# Reading a nanobody interface on an MpsC domain

The target is an MpsC domain-containing protein of the Na+-translocating membrane potential-generating system from Alphaproteobacteria, possibly a single domain of it. Its site combines a pair of strands and their connecting loop with the face of a helix.

Target sequence: METVRTIDGEIEDIRDRISSTGDSVCELHLITSGGKEKCFAYADKATIVQNLLKKMQELATRNGVAHIKELHVRVEVTGIVKNQSSSKDLIVTAVKIQQ

Starting nanobody, 121 residues: QVQLVESGGGLVQAGGSLRLSCAASGFTVSEYLMGWYRQAPGKQRELVAAILISGSTYYADFVKGRFTISRGNAKNTVYLQMNSLSVEDTAVYYCATSVYRKGSRKTWGYWGQGTQVTVSS

A model of the two together, with the target as the first chain:
């Protein structure tokens, strides 16, 4: 059973990787009012998060900071939860940069 | 229009080296995930190496440090340097990009036509 969630928070980290079968996976780590959240983006949705990572890395270089978390960029993430109700794994469907 | 053209394949003796190239048009290679796959006759296409937008690289276990993926941004080209080749590396090698293709939900939107690598013992 799938439930739609929308959360917002500051970007702590973005980690892109590829599985042994060639499936793109991105982890988007957020600091929210409710604590740390880890969001996962797969396949074509991973491209959205990968482009966000590129923008964040470019901005970090421009501002002379070593880590993208130092940029304090807020995002709104919409996704689905496929695990049991206690799961924190949000599967990303959309990302929107906020103020 | 997105296009990928592989080159650099051929016949090589075991222990030899080849450098494959994937010339891209219609997009900038540094902005997308780029990968190399291979397919031997009668086998499924398998991931060999990938280079992520972050610049991080992935290599399949069978590569064992023998191959290196890289981007030549000035030439909008992705490379696969293959060293210490063995007969098990014989396959058609394909380049792939994560450029979005309308109607697709897969990681890889576009593929090249492939280049044959044949390793003789």

Numbering runs sequentially along each chain, and residues belong to the nanobody unless marked as the target's. Every structure and outcome here is computed, and none is confirmed by experiment.

At the start, L33, L47, A50, Y58 and W108 gather around target I18, while Y37 hydrogen-bonds to the backbone of target T21. E31 and I53 reach the helix. Each mutant is made from the best design so far, the template, and compared with it. The swaps come in groups, so no outcome can be pinned on one alone.

## The helix face and the neighbouring strands

Do E31Y and S98H reduce binding to the target?

Prediction: Yes, they reduce it. In the template, E31 of CDR1 forms a salt bridge with target K54, and S98 of CDR3 only grazes target T47 and Q50. Tyrosine removes the charge and histidine adds a ring beside the helix. Either could hurt, but the mutant has no reliable placement to inspect.

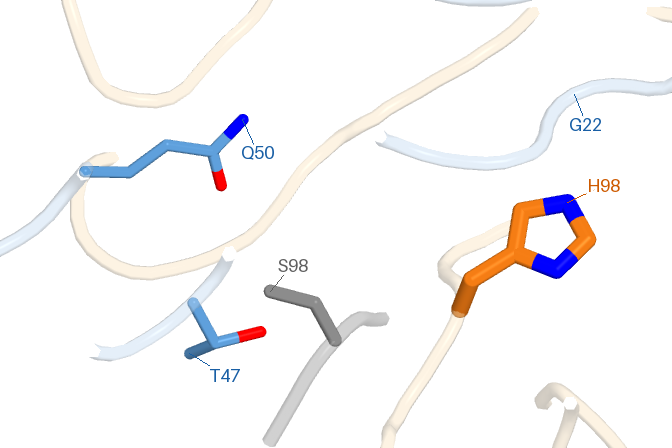
S98H beside target G22, T47 and Q50, with the old side chain gray, the new one orange and target residues blue. Each close-up shows one of several predicted models, with close polar atoms joined by dashes; the text follows the consensus of the predictions, so the two can differ.

How do I53T and S54V change binding?

Prediction: They erode it. In CDR2, I53 rests against target Q50 and K54, and S54 hydrogen-bonds to target D16. The new contacts are uncertain, though threonine plausibly offers the helix a poorer nonpolar surface than isoleucine does.

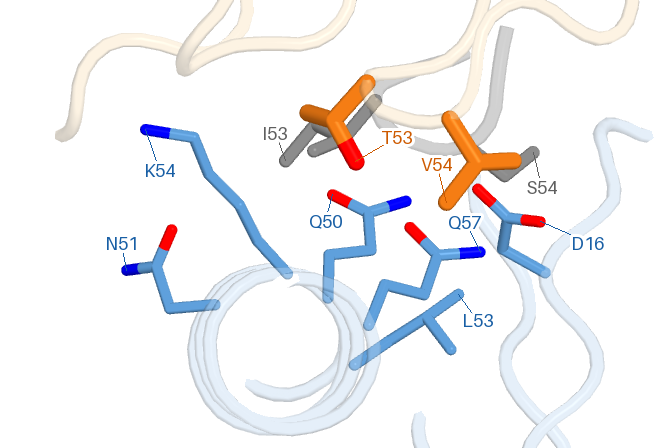
I53T and S54V, laid onto the template's pose, with target D16, Q50, N51, L53, K54 and Q57.

Up, down or flat: where does binding go after S54W, Y58V and T107N?

Prediction: Down. Y58 of CDR2 lies against target I18, and T107 of CDR3 touches target S24 and hydrogen-bonds to its backbone. No clear arrangement emerges for the mutant. Valine may fall short of the strand, while tryptophan may crowd the space that S54 occupies.

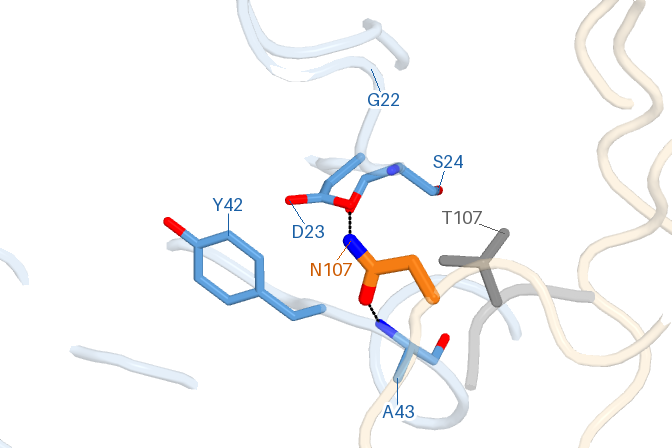
T107N with target G22, D23, S24, Y42 and A43.

Is binding worse or better with E31Y and L52N?

Prediction: Worse. Tyrosine again cannot form the salt bridge to target K54. L52 of CDR2 leans on target D16 and R17, a reminder that charged residues also have carbon atoms to pack against. Polar asparagine may do this less well, although its position is unresolved.

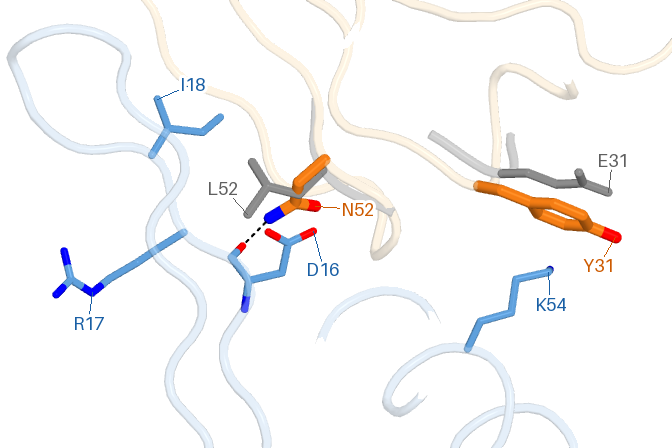
L52N and E31Y with target D16, R17, I18 and K54.

If a mutant with Y58A and T107K were built, would it bind better than the template?

Prediction: Probably not; it would fall short. Alanine removes the ring that meets target I18, and lysine puts a long, charged chain where threonine fits against target S24. The mutant cannot be placed with confidence, perhaps because both strands lose support.

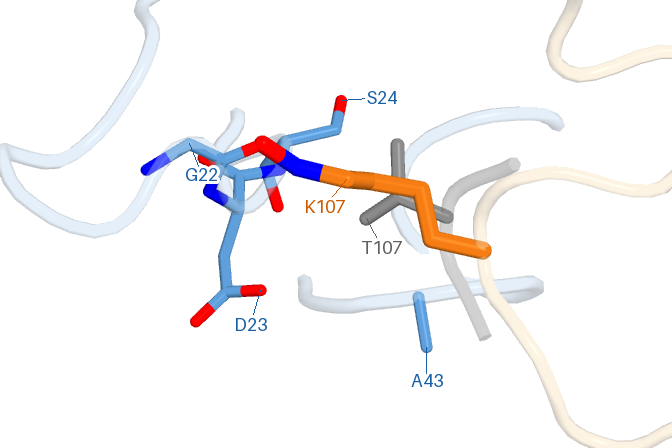
T107K with target G22, D23, S24 and A43.

## Around target D16 and R17

Do E31D and L52Y weaken binding?

Prediction: Yes, they weaken it. Aspartate keeps the charge that pairs with target K54, on a shorter arm. Tyrosine replaces the leucine at target D16 and R17 with a broad ring. Without a dependable structure, lost reach and added bulk both remain possible explanations.

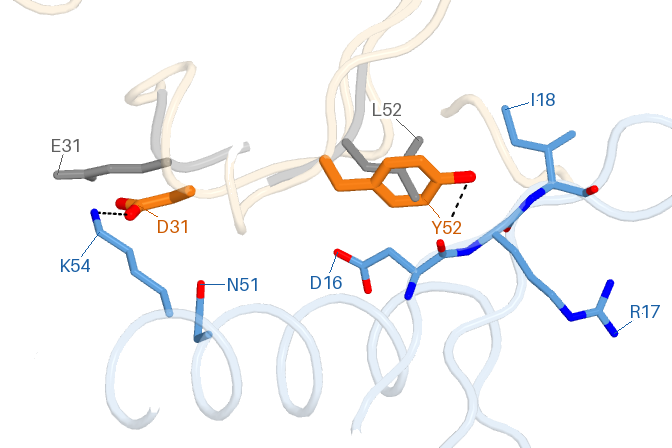
L52Y and E31D with target D16, R17, I18, N51 and K54.

What do L52F and S98F do to binding?

Prediction: They lower it. Phenylalanine keeps position 52 nonpolar beside target D16 and R17, and greatly enlarges position 98 near target T47 and Q50. Where the rings settle is unclear, but extra hydrophobic surface generally helps only where there is room for it.

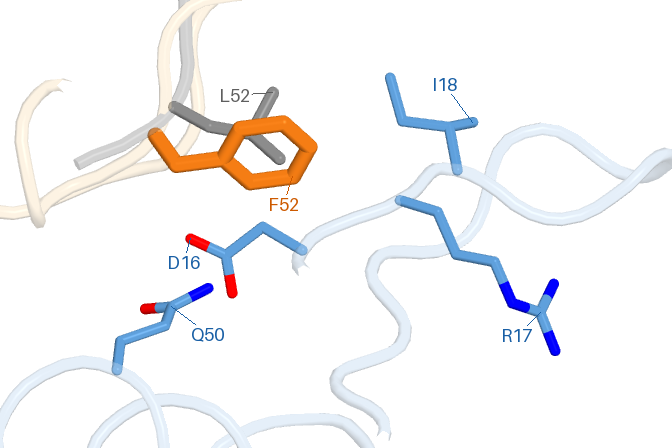
L52F with target D16, R17, I18 and Q50.

Does binding go up, go down or stay flat after L52Y and T107V?

Prediction: Down. Valine has nearly the shape of threonine but no hydroxyl to offer the backbone of target S24. That loss or the ring at position 52 could be responsible, and the mutant's contacts are too uncertain to decide. The starting design is still the template.

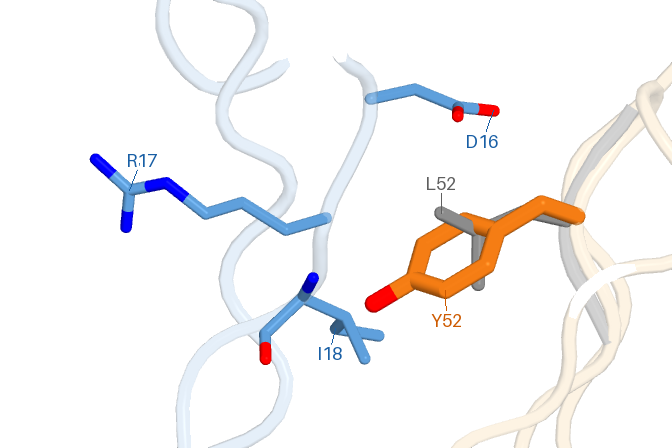
L52Y, laid onto the template's pose, with target D16, R17 and I18.

Is binding worse or better with E31D and S56K?

Prediction: Better. D31 keeps the salt bridge to target K54 and adds a backbone hydrogen bond to target N51. In CDR2, S56 has no lasting partner, whereas K56 forms a salt bridge with target D16 and hydrogen-bonds to its backbone. Length and positive charge appear to suit this acidic spot.

Elsewhere, S30 gains a backbone hydrogen bond to target K54, L52 meets target I18 as L47 leaves it, and S54 loses its backbone bond to target D16. Since E31D is tolerated here, L52Y looks the likelier problem in their earlier pairing. Both E31D and S56K join the template.

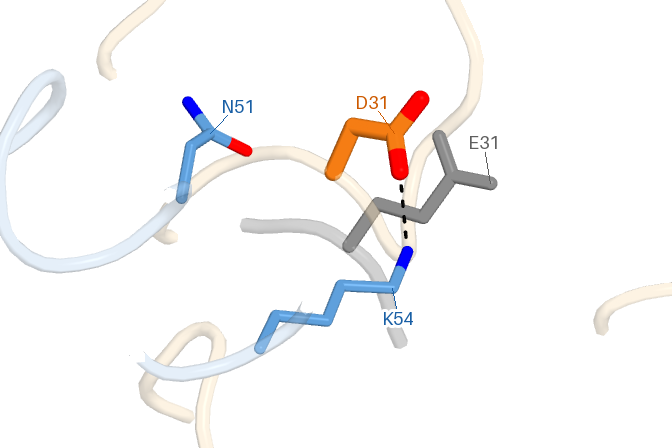
E31D with target N51 and K54.

## The strands, their loop and CDR3

Would a mutant carrying K56N, Y58Q and S98Y outbind this template?

Prediction: Probably not; it would fall far short. In the template, K56 pairs with target D16, Y58 covers target I18 and S20, and S98 now hydrogen-bonds to target T47. The mutant finds no convincing fit, plausibly because it gives up a charge, a ring and a compact hydrogen-bonding group at those places.

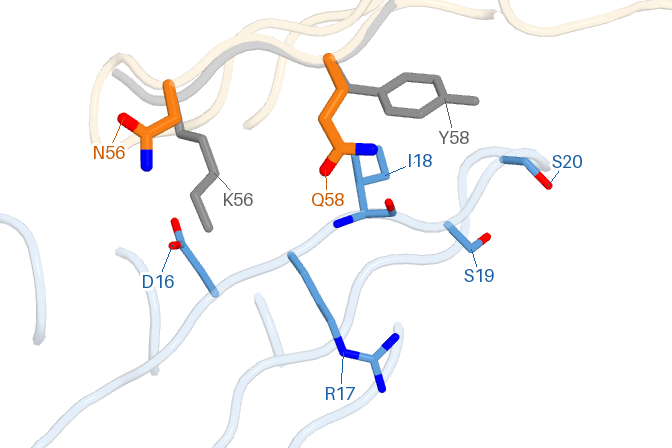
Y58Q and K56N, laid onto the template's pose, with target D16 through S20.

Do R105E and T107D reduce binding?

Prediction: Yes, sharply. R105 of CDR3 sits near target K45, so reversing its charge should ease a repulsion. Aspartate at 107, however, brings a negative charge to the contact with target S24, next in sequence to the target's acidic D23. That cost may outweigh any relief, though the mutant's geometry is unresolved.

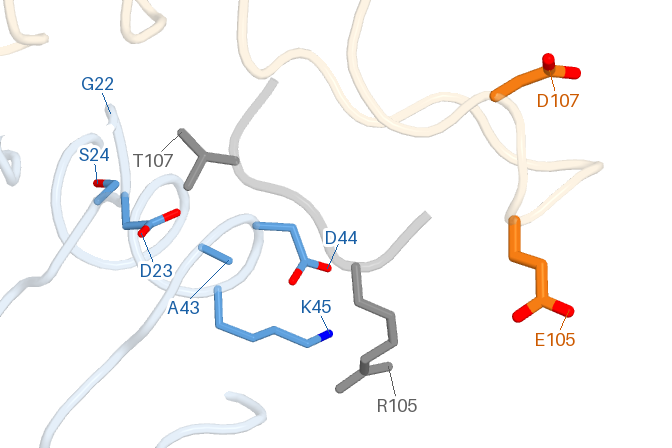
T107D and R105E, laid onto the template's pose, with target G22 through S24 and A43 through K45.

How does binding respond to L52K and T107V?

Prediction: It erodes badly. L52 now nestles against target D16, R17 and I18. Lysine might pair with the aspartate, but it would also face an arginine and a nonpolar side chain. Valine again removes the hydroxyl near target S24. No trustworthy placement separates these effects.

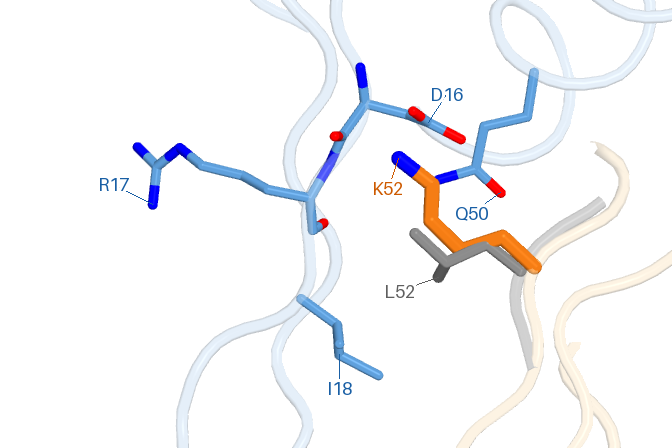
L52K, laid onto the template's pose, with target D16, R17, I18 and Q50.

Up, down or flat: what follows L52I, R105N and W108Y?

Prediction: Binding goes far down. W108 of CDR3 presses on target I18 and hydrogen-bonds to the backbone of target G22, and tyrosine may lack the geometry to do both. Isoleucine moves the branch point at 52, while asparagine removes the charge near target K45. The new contacts are unknown, but swaps within a chemical family are not automatically safe.

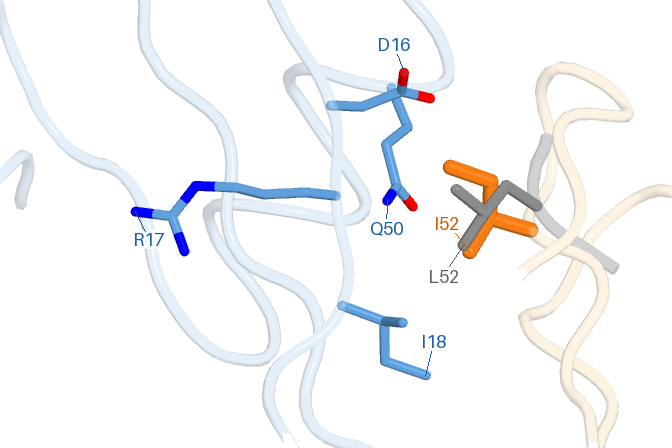
L52I with target D16, R17, I18 and Q50.

## Between strand and helix

Is binding worse or better with L33T and V99F?

Prediction: Much worse. L33 of CDR1 belongs to the cluster around target I18, while V99 of CDR3 has no consistent target contact. Threonine may thin that cluster, and phenylalanine may disturb its own loop. The modelled complex is too uncertain to show either.

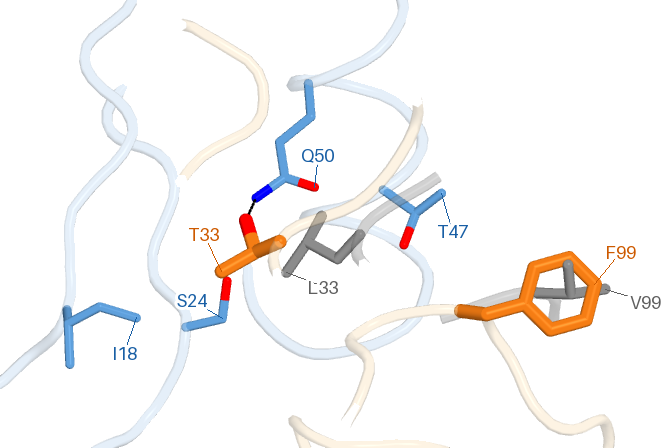
L33T and V99F with target I18, S24, T47 and Q50.

If we built the mutant with I53V and S54A, would it beat the template at binding?

Prediction: Most likely, yes. Where I53 touches target Q50 and K54, V53 sits against target Q50 and N51 and makes a backbone hydrogen bond to the former. A54 gives up serine's hydrogen bond to target D16 and meets target L53 and K54 instead. L52 also reaches target Q50, and R105 is no longer close to target K45.

Small nonpolar side chains may let CDR2 settle closer to the helix, which would fit the earlier losses with threonine at 53 and valine or tryptophan at 54. Both swaps carry forward.

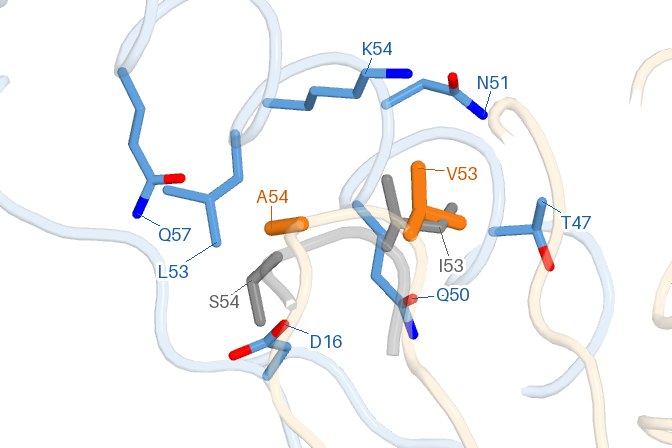
I53V and S54A with target D16, T47, Q50, N51, L53, K54 and Q57.

Do K56V and Y58G reduce binding?

Prediction: Yes, greatly. Valine cannot form lysine's salt bridge with target D16, and glycine leaves no side chain to cover target I18 and S20. The mutant has no well-defined position, consistent with CDR2 losing its hold along the strand. The template stays as it is.

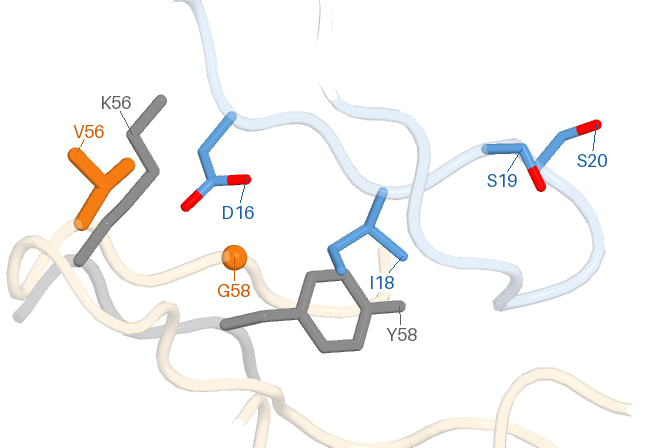
Y58G and K56V, laid onto the template's pose, with target D16, I18, S19 and S20.

How do D31N, K56R and T57I change binding?

Prediction: They boost it. N31 loses the salt bridge to target K54 but keeps the backbone bond to target N51, so a negative charge seems dispensable here. R56 retains lysine's salt bridge and hydrogen bond with target D16 and also packs against it, perhaps helped by its broad, flat tip.

L33 shifts from target I18 to target T47 and Q50. Position 57 in CDR2 has no steady target partner before or after, so contacts do not explain its role. All three swaps are kept.

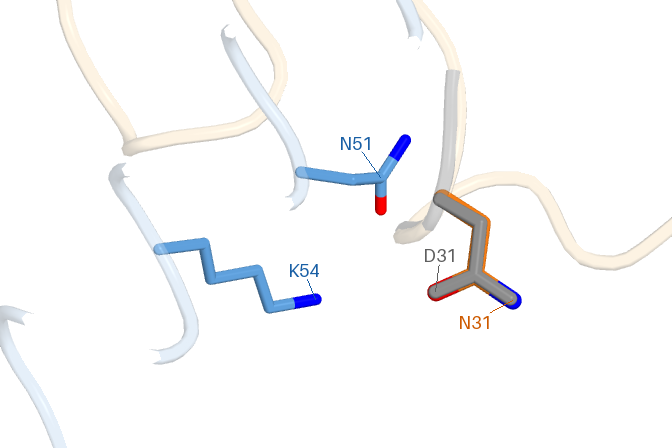
D31N with target N51 and K54.

## The whole interface

This last mutant is the best overall, differing from the start by E31N, I53V, S54A, S56R and T57I. It is predicted to bind far better than the start, with moderate confidence in the modelled interface.

Final sequence: QVQLVESGGGLVQAGGSLRLSCAASGFTVSNYLMGWYRQAPGKQRELVAAILVAGRIYYADFVKGRFTISRGNAKNTVYLQMNSLSVEDTAVYYCATSVYRKGSRKTWGYWGQGTQVTVSS

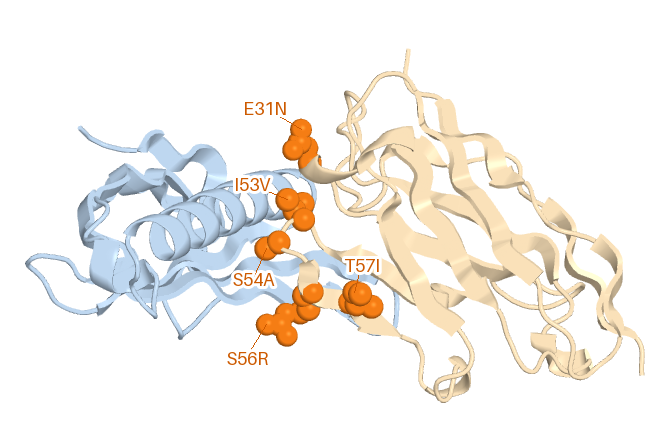
The final complex, with the target pale blue, the nanobody pale orange and side chains that differ from the start as orange spheres.

What does this target want from a binder? Along the strands, the predictions favor a long, positive side chain at 56 for target D16, leucine at 52, and the aromatic Y58 and W108 against target I18. Y37, W108 and T107 supply hydrogen bonds to the backbone of target T21, G22 and S24, respectively.

On the helix, they favor compact nonpolar residues at 53 and 54, leucine at 33 and a small serine at 98, with Y32 and Y100 resting on target T47 and D44. Positions 30, 31 and 53 add backbone hydrogen bonds, and a short aspartate or asparagine suits 31.

With the caution that every swap is judged in company, the predictions argue against rings at 31, 52, 54 or 98, against shrinking Y58 or removing the charge at 56, and against replacing L33, L52, T107 or W108, even where the substitute looks similar.